Side-chain choices for a minibinder against a Streptomyces CdiI protein

How can a small helical protein cover a patch of leucine, valine and isoleucine while accommodating the charged residues around it? Burying hydrocarbon is favorable, but taking water away from a charge is costly. This site poses both problems, and it belongs to a CdiI immunity protein domain-containing protein from Streptomyces.

Target: MPGSTTLGPGHGVDAIEHPDAQRLASVMRELHRLLEAAGPDRITDPQVAALCGGEAHRREEFTDWTGRVAHRLEKATGH

Starting binder, 78 residues: SEEAMRKWESIPRRGRNRLLVKLLIIVIYNGDRMSRAEYREAFASMLRGYLPEISESDVDTIFDDAMREVEAFARLIQ

Modelled complex:
């Protein structure tokens, strides 16, 4: 499963065309920022749980993952 | 339409990404408890924060594009 391990189980980033990967990188970067944000735009703990498949909150791990995915996508698209 | 997408692109990239992430969260959090029409209205409300006089037709175009991206994104991050 080439490239799929960077974005979660069974999903391949190499199936995404280059312009789509750039857009996804930008969206993933913004998700990362909102996970770290303070104030009313901060992603809430129940929302983090929903994003993580309903498991107990792992905000720090999820935040780190979103940053790593954003970085890999940025690097793969020539950033 | 091209005009609708031009209006969308007039929003700075960070703002567009913020809108997409907020829509993603709403969709994942609410699932089947909200209809597509309800998702459209939630998105339209947020979009009007950036484009206060946008027409309903232009909202439809932008929302359809945004939902395609959000659905693809949701499949990647589940």
């Amino acid at each position: 499963m080439p490239g799929s391990t960077t974005l979660g189980p069974g999903h391949g980033v190499d199936a995404i065309e280059h312009p789509d990967a750039q857009r996804l990188a930008s969206v993933m970067r913004e998700l990362h920022r909102l996970l770290e944000a303070a104030g009313p735009d901060r992603i809430t703990d129940p929302q983090v749980a929903a994003l993580c498949g309903g498991e107990a909150h792992r905000r720090e791990e999820f935040t780190d993952w979103t940053g790593r995915v954003a970085h890999r996508l940025e690097k793969a698209t020539g950033h | 339409s091209e005009e609708a997408m031009r209006k969308w692109e007039s929003i700075p990239r960070r703002g567009r990404n913020r809108l997409l992430v907020k829509l993603l969260i709403i969709v994942i959090y609410n699932g089947d408890r909200m209809s597509r029409a309800e998702y459209r209205e939630a998105f339209a409300s947020m979009l009007r924060g950036y484009l206060p006089e946008i027409s309903e037709s232009d909202v439809d175009t932008i929302f359809d594009d945004a939902m395609r991206e959000v659905e693809a994104f949701a499949r990647l991050i589940q």

All structures and outcomes here come from computation, and none from laboratory measurement. Each candidate is built on the running best, initially the starting binder, and compared with it. Substituted residues are always the binder's, and the residues they touch are the target's.

1. Q: What happens with asparagine in place of Tyr29, valine in place of Asp65 and isoleucine in place of Leu76? Tyr29, on helix 2, touches target Pro46 and Gln47. On helix 4, Asp65 has no steady partner and Leu76 meets target Leu7 and Leu24.

A: Predicted affinity decreases. The candidate cannot be placed reliably on the target, so contacts cannot show which substitution is responsible.

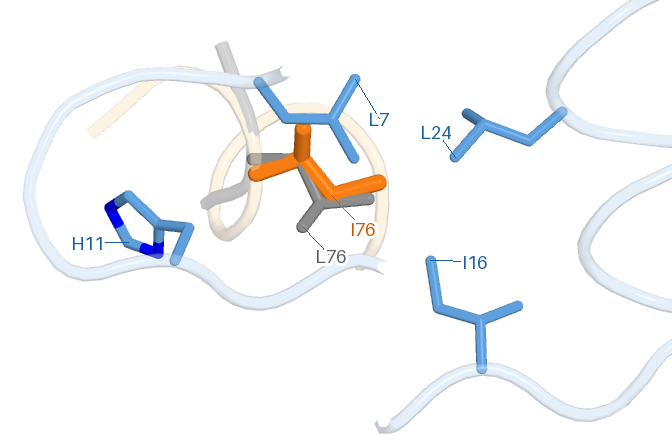
Isoleucine (orange) in place of Leu76 (gray), overlaid on the starting pose, with target Leu7, His11, Ile16 and Leu24 in blue. These views use one predicted model apiece and draw its polar contacts as dashes; only those that persist from model to model count as bonds in the text.

2. Q: What follows from alanine in place of Asp65, serine in place of Phe73 and lysine in place of Arg75? Of these helix 4 residues, only Phe73 steadily touches the target, at Leu24 and Val27.

A: The result is a predicted loss, with no dependable binding geometry. A small polar serine may suit that nonpolar surface poorly, although its effect is not isolated.

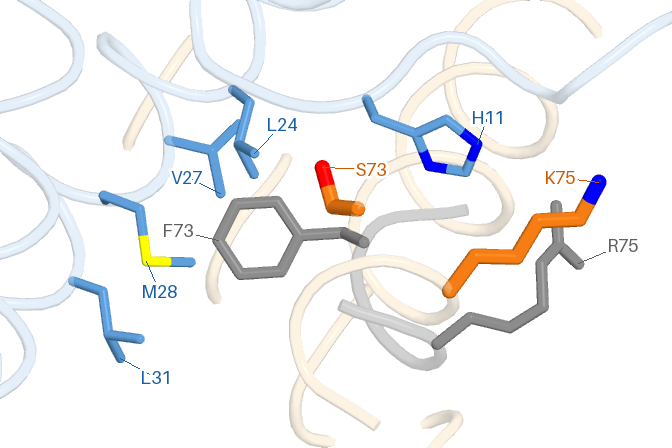
Serine in place of Phe73 and lysine in place of Arg75, with target Leu24, Val27, Met28 and Leu31.

3. Q: Binder Glu69, on helix 4, forms a salt bridge with target Arg23. How does phenylalanine in place of Glu69 fare?

A: The modelled interface improves greatly, and this becomes the running best. The ring lies against target Arg23, Leu24 and Val27. Binder Asp65 now pairs with that arginine, and binder Leu20 reaches target Val27. The likely benefit is that nonpolar surface gets covered while the arginine still has an acidic partner.

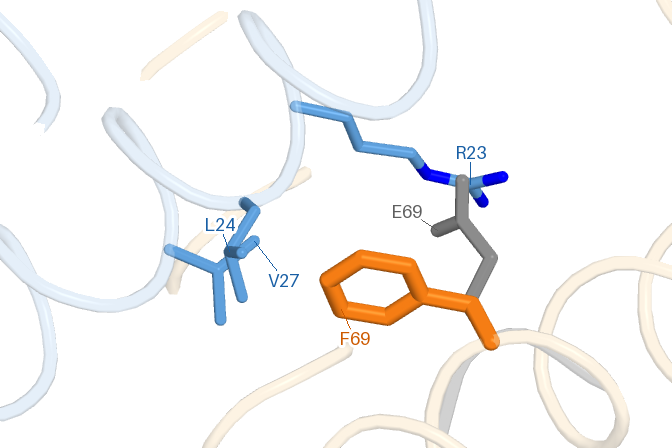
Phenylalanine in place of Glu69, with target Arg23, Leu24 and Val27.

4. Q: What about glutamate in place of both Asp65 and Leu76? Asp65 pairs with target Arg23, while Leu76 touches target Leu24 and makes a backbone hydrogen bond to Thr5.

A: This is expected to reduce affinity sharply. Glu65 keeps the salt bridge, but Glu76 finds no lasting partner, the binder shifts, and contacts with target Gln47 and Leu31 are lost. A charge at position 76 probably cannot replace leucine's nonpolar packing.

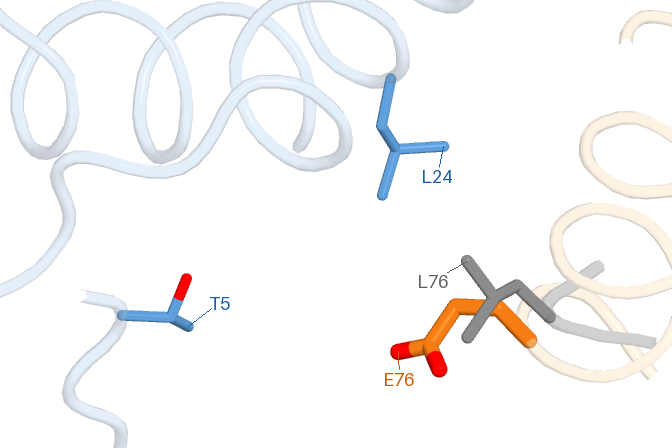
Glutamate in place of Leu76, with target Thr5 and Leu24.

5. Q: On helix 2, Ile28 rests against target Ala50 and Leu51, and Tyr29 against Pro46 and Gln47. What do alanine in place of Ile28 and glutamate in place of Tyr29 do?

A: They bring a predicted gain, and both are carried forward. Ala28 keeps the same partners, Glu29 touches target Ala50, and binder Asn17 gains a hydrogen bond to target Ser26. Less bulk may let the helix settle better, but neither substitution can be credited alone.

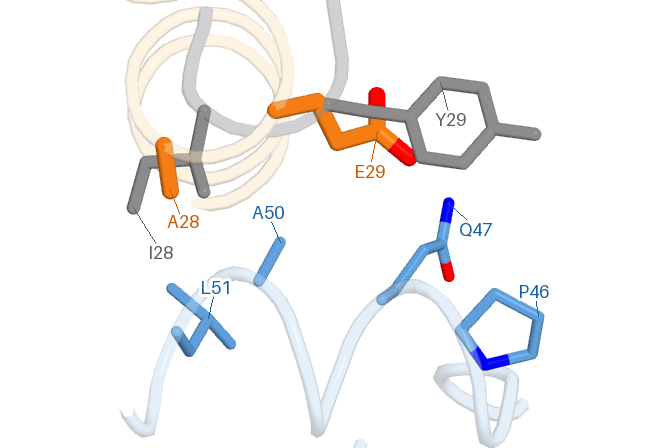
Alanine in place of Ile28 and glutamate in place of Tyr29, with target Pro46, Gln47, Ala50 and Leu51.

6. Q: Suppose helix 2 has methionine in place of Ile25 and tyrosine in place of Asn30. Ile25 sits among target Ile43, Gln47 and Leu51, while Asn30 makes no regular contact. What results?

A: The modelled interface deteriorates markedly. Met25 misses target Leu51, Tyr30 gains no steady partner, and binder Arg18 loses a salt bridge to target Glu30. Flexible methionine may fill this space less well than a branched side chain.

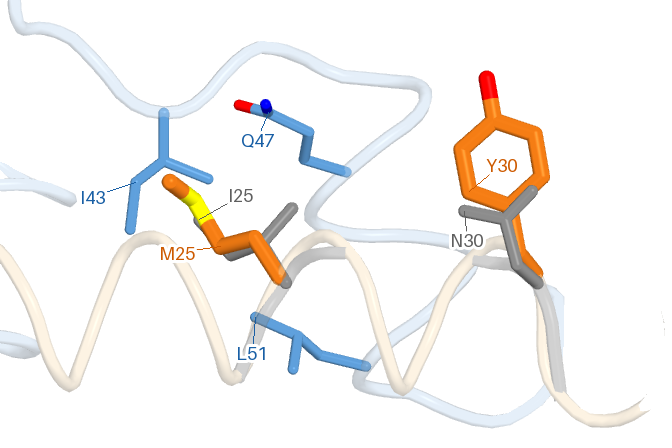
Methionine in place of Ile25 and tyrosine in place of Asn30, with target Ile43, Gln47 and Leu51.

7. Q: What if methionine in place of Ile25 comes with glutamate in place of Asp65? The original residues contact the same three target residues and Arg23, respectively.

A: The predicted loss is large. Both positions keep their partners, and binder Glu29 adds a hydrogen bond to target Gln47, so the contacts do not explain it. Methionine is a suspect, but Glu65 has also appeared in two large losses.

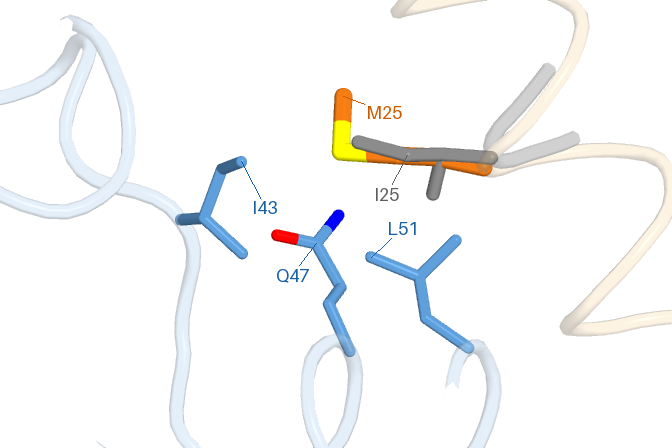
Methionine in place of Ile25, with target Ile43, Gln47 and Leu51.

8. Q: Binder Phe69 covers target Arg23, Leu24 and Val27. What is the effect of tryptophan in place of Phe69?

A: Predicted affinity decreases. Tryptophan touches the same residues, so its larger ring may simply fit them less comfortably.

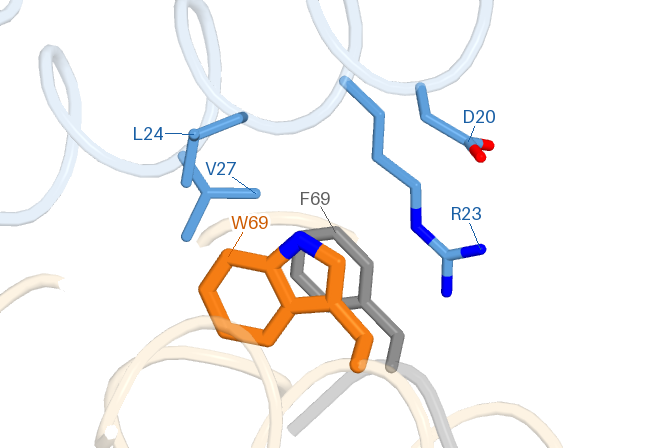
Tryptophan in place of Phe69, with target Asp20, Arg23, Leu24 and Val27.

9. Q: How do lysine in place of Asn17 and isoleucine in place of Val21 compare? On helix 2, Asn17 hydrogen-bonds to target Ser26 and touches Val27 and Glu30, while Val21 meets Glu30, Leu31 and Leu34.

A: Predicted affinity is essentially unchanged, and neither is kept. Lys17 retains the neighbors without the hydrogen bond, Ile21 adds target Val27, and binder Ile25 loses target Ile43. Gains and losses plausibly cancel.

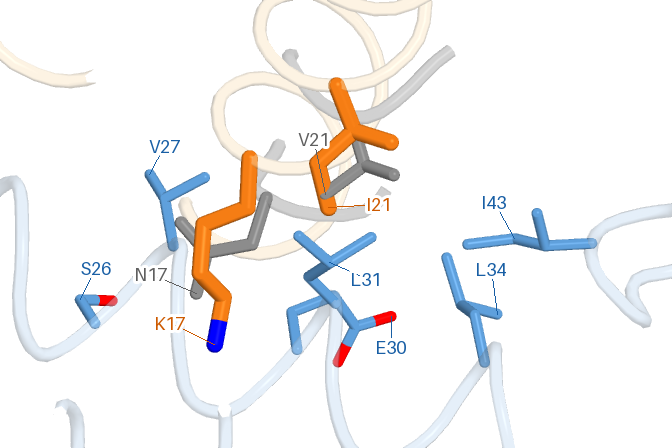
Lysine in place of Asn17 and isoleucine in place of Val21, with target Ser26, Val27, Glu30, Leu31 and Leu34.

10. Q: What comes of isoleucine in place of Ala28, glutamate in place of Phe69 and valine in place of Ile77? Ala28 touches target Ala50 and Leu51; Phe69 covers Arg23, Leu24 and Val27; and Ile77, on helix 4, meets Trp65.

A: A steep predicted loss follows, and the binder's placement becomes uncertain. Undoing the substitution of candidate 3 is a likely cause, though the other two may contribute.

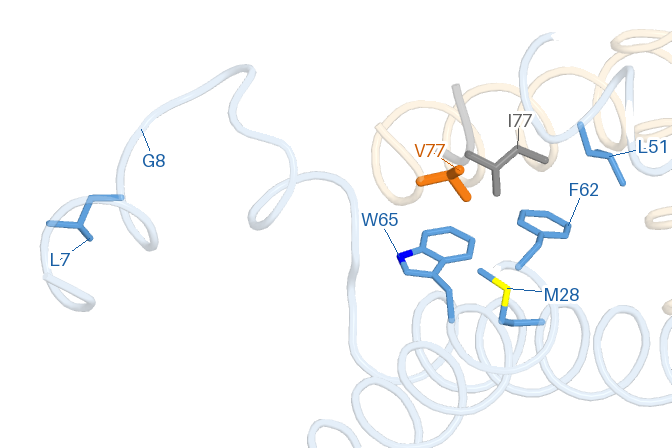
Valine in place of Ile77, with target Met28, Leu51, Phe62 and Trp65.

11. Q: What does leucine in place of Phe69 do, where the ring meets target Arg23, Leu24 and Val27?

A: The modelled interface holds level, and the running best stands. Leu69 touches target Asp20 and Arg23, while binder Phe73 and Leu76 pick up target Trp65. Position 69 apparently does not need an aromatic ring.

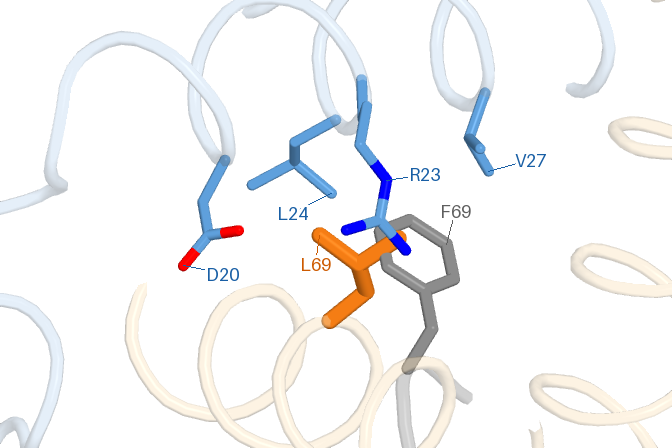
Leucine in place of Phe69, with target Asp20, Arg23, Leu24 and Val27.

12. Q: And leucine in place of Ile25, which lies against target Ile43, Gln47 and Leu51?

A: Little change in affinity is expected, so isoleucine stays. Leucine keeps all three contacts, suggesting that either branched isomer suits this spot.

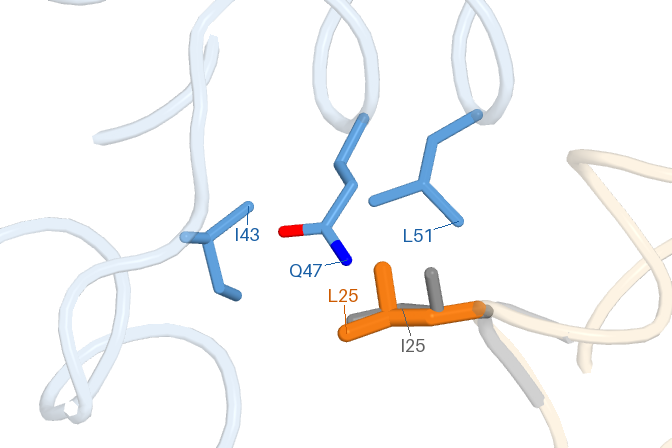
Leucine in place of Ile25, with target Ile43, Gln47 and Leu51.

13. Q: Consider isoleucine in place of both Leu20 and Phe69, with alanine in place of Phe73. All three original residues touch target Val27. Phe69 also meets target Arg23 and Leu24, and Phe73 meets Leu24, Met28 and Leu31. What is the outcome?

A: Predicted affinity increases, giving a new running best. Ile20 keeps target Val27, Ile69 contacts Asp20, Arg23 and Val27, and Ala73 only grazes Leu24 and Met28. Binder Ala72 now reaches target Leu24, although binder Asn17 loses its hydrogen bond. Removing two rings may let helix 4 sit closer, but the gain belongs to the combination.

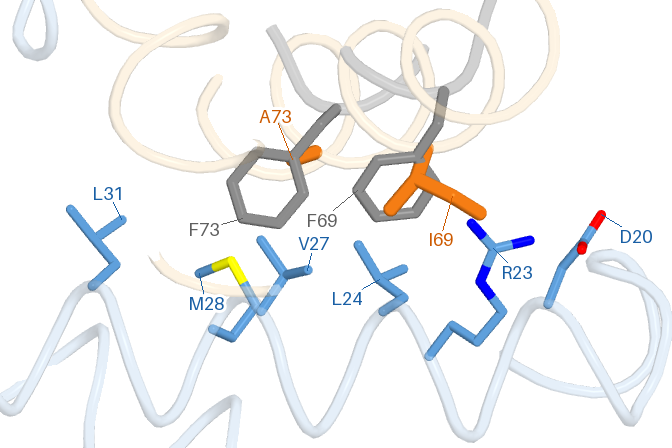
Isoleucine in place of Phe69 and alanine in place of Phe73, with target Asp20, Arg23, Leu24, Val27, Met28 and Leu31.

14. Q: Binder Arg18, on helix 2, forms a salt bridge with target Asp41. What happens with histidine in place of Arg18?

A: Predicted affinity stays about the same, and arginine remains. Histidine hydrogen-bonds to target Glu30 and touches Leu34 and Asp41, which may compensate for the missing ion pair.

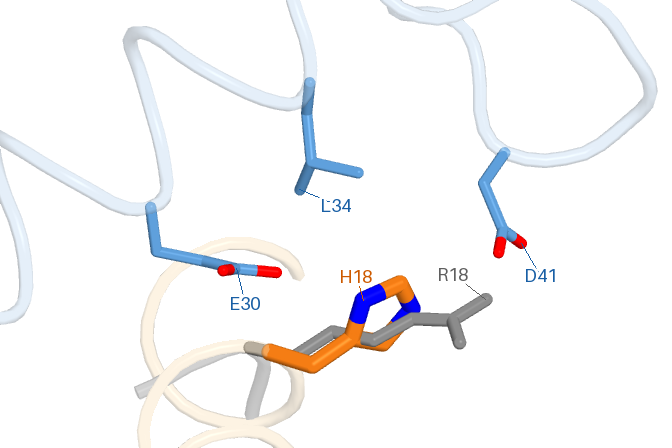
Histidine in place of Arg18, with target Glu30, Leu34 and Asp41.

15. Q: How does the binder fare with lysine in place of Ala28, glutamine in place of Gly49 and isoleucine in place of Leu76? Ala28 meets target Ala50 and Leu51; Gly49, on helix 3, has no steady partner; and Leu76 touches target Leu24, Met28 and Val69.

A: There is no clear predicted gain or loss, and none is adopted. Lys28 keeps both neighbors, probably through its hydrocarbon stem. Gln49 stays unengaged, and Ile76 finds nonpolar partners in target Leu24 and Trp65.

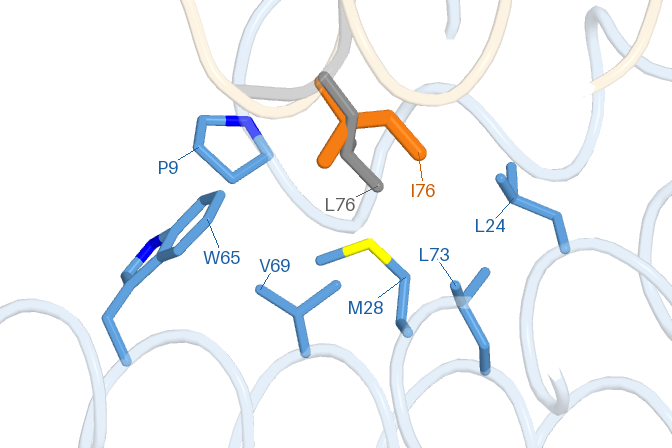
Isoleucine in place of Leu76, with target Leu24, Met28, Trp65 and Val69.

16. Q: What about alanine in place of Arg14 and isoleucine in place of Asp65? Arg14, on helix 2, pairs with target Glu30 but lies against the like-charged Arg33. Asp65 pairs with target Arg23.

A: The modelled interface is about as good, leaving the running best unchanged. Ala14 just brushes target Glu30, and Ile65 rests against Arg23. Relieved repulsion and new packing may offset the two lost salt bridges.

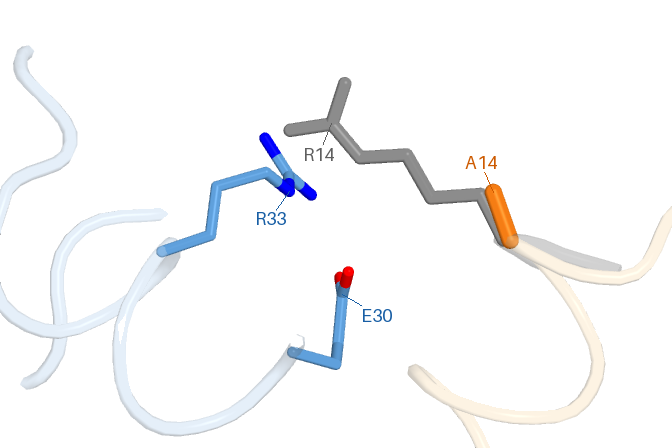
Alanine in place of Arg14, with target Glu30 and Arg33.

Candidate 13 is the best overall, with a confidently modelled interface and a large predicted gain over the start. Its new residues are Ile20, Ala28, Glu29, Ile69 and Ala73.

Final binder: SEEAMRKWESIPRRGRNRLIVKLLIIVAENGDRMSRAEYREAFASMLRGYLPEISESDVDTIFDDAMRIVEAAARLIQ

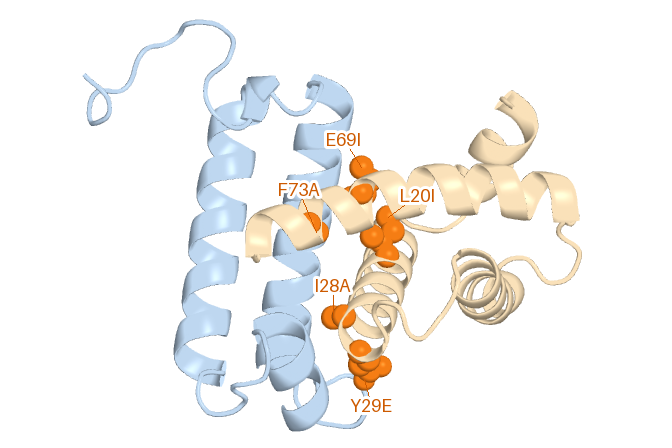
The final complex, with the target pale blue, the binder pale orange and side chains that differ from the start as orange spheres.

The predictions favor a nonpolar face built from two binder helices. On helix 2, positions 20, 21, 24, 25 and 28 cover target Val27, Leu31, Leu34, Ile43, Ala50 and Leu51, with isoleucine or leucine preferred at 25. On helix 4, position 69 suits phenylalanine, leucine or, as tested alongside Ile20 and Ala73, isoleucine. Aliphatic residues at 76 and 77 extend the face to target Leu24, Phe62 and Trp65. Alanine suffices at binder positions 28 and 73 in the combinations tried.

Around this face, binder Arg14, Arg18, Asp65 and Arg68 pair with target Glu30, Asp41, Arg23 and Asp20, respectively, though the first three bridges appear replaceable. The predictions disfavor glutamate or tryptophan at binder position 69. Less certainly, because they were tested only with other substitutions, they also disfavor methionine at 25, serine at 73 and glutamate at 65 or 76.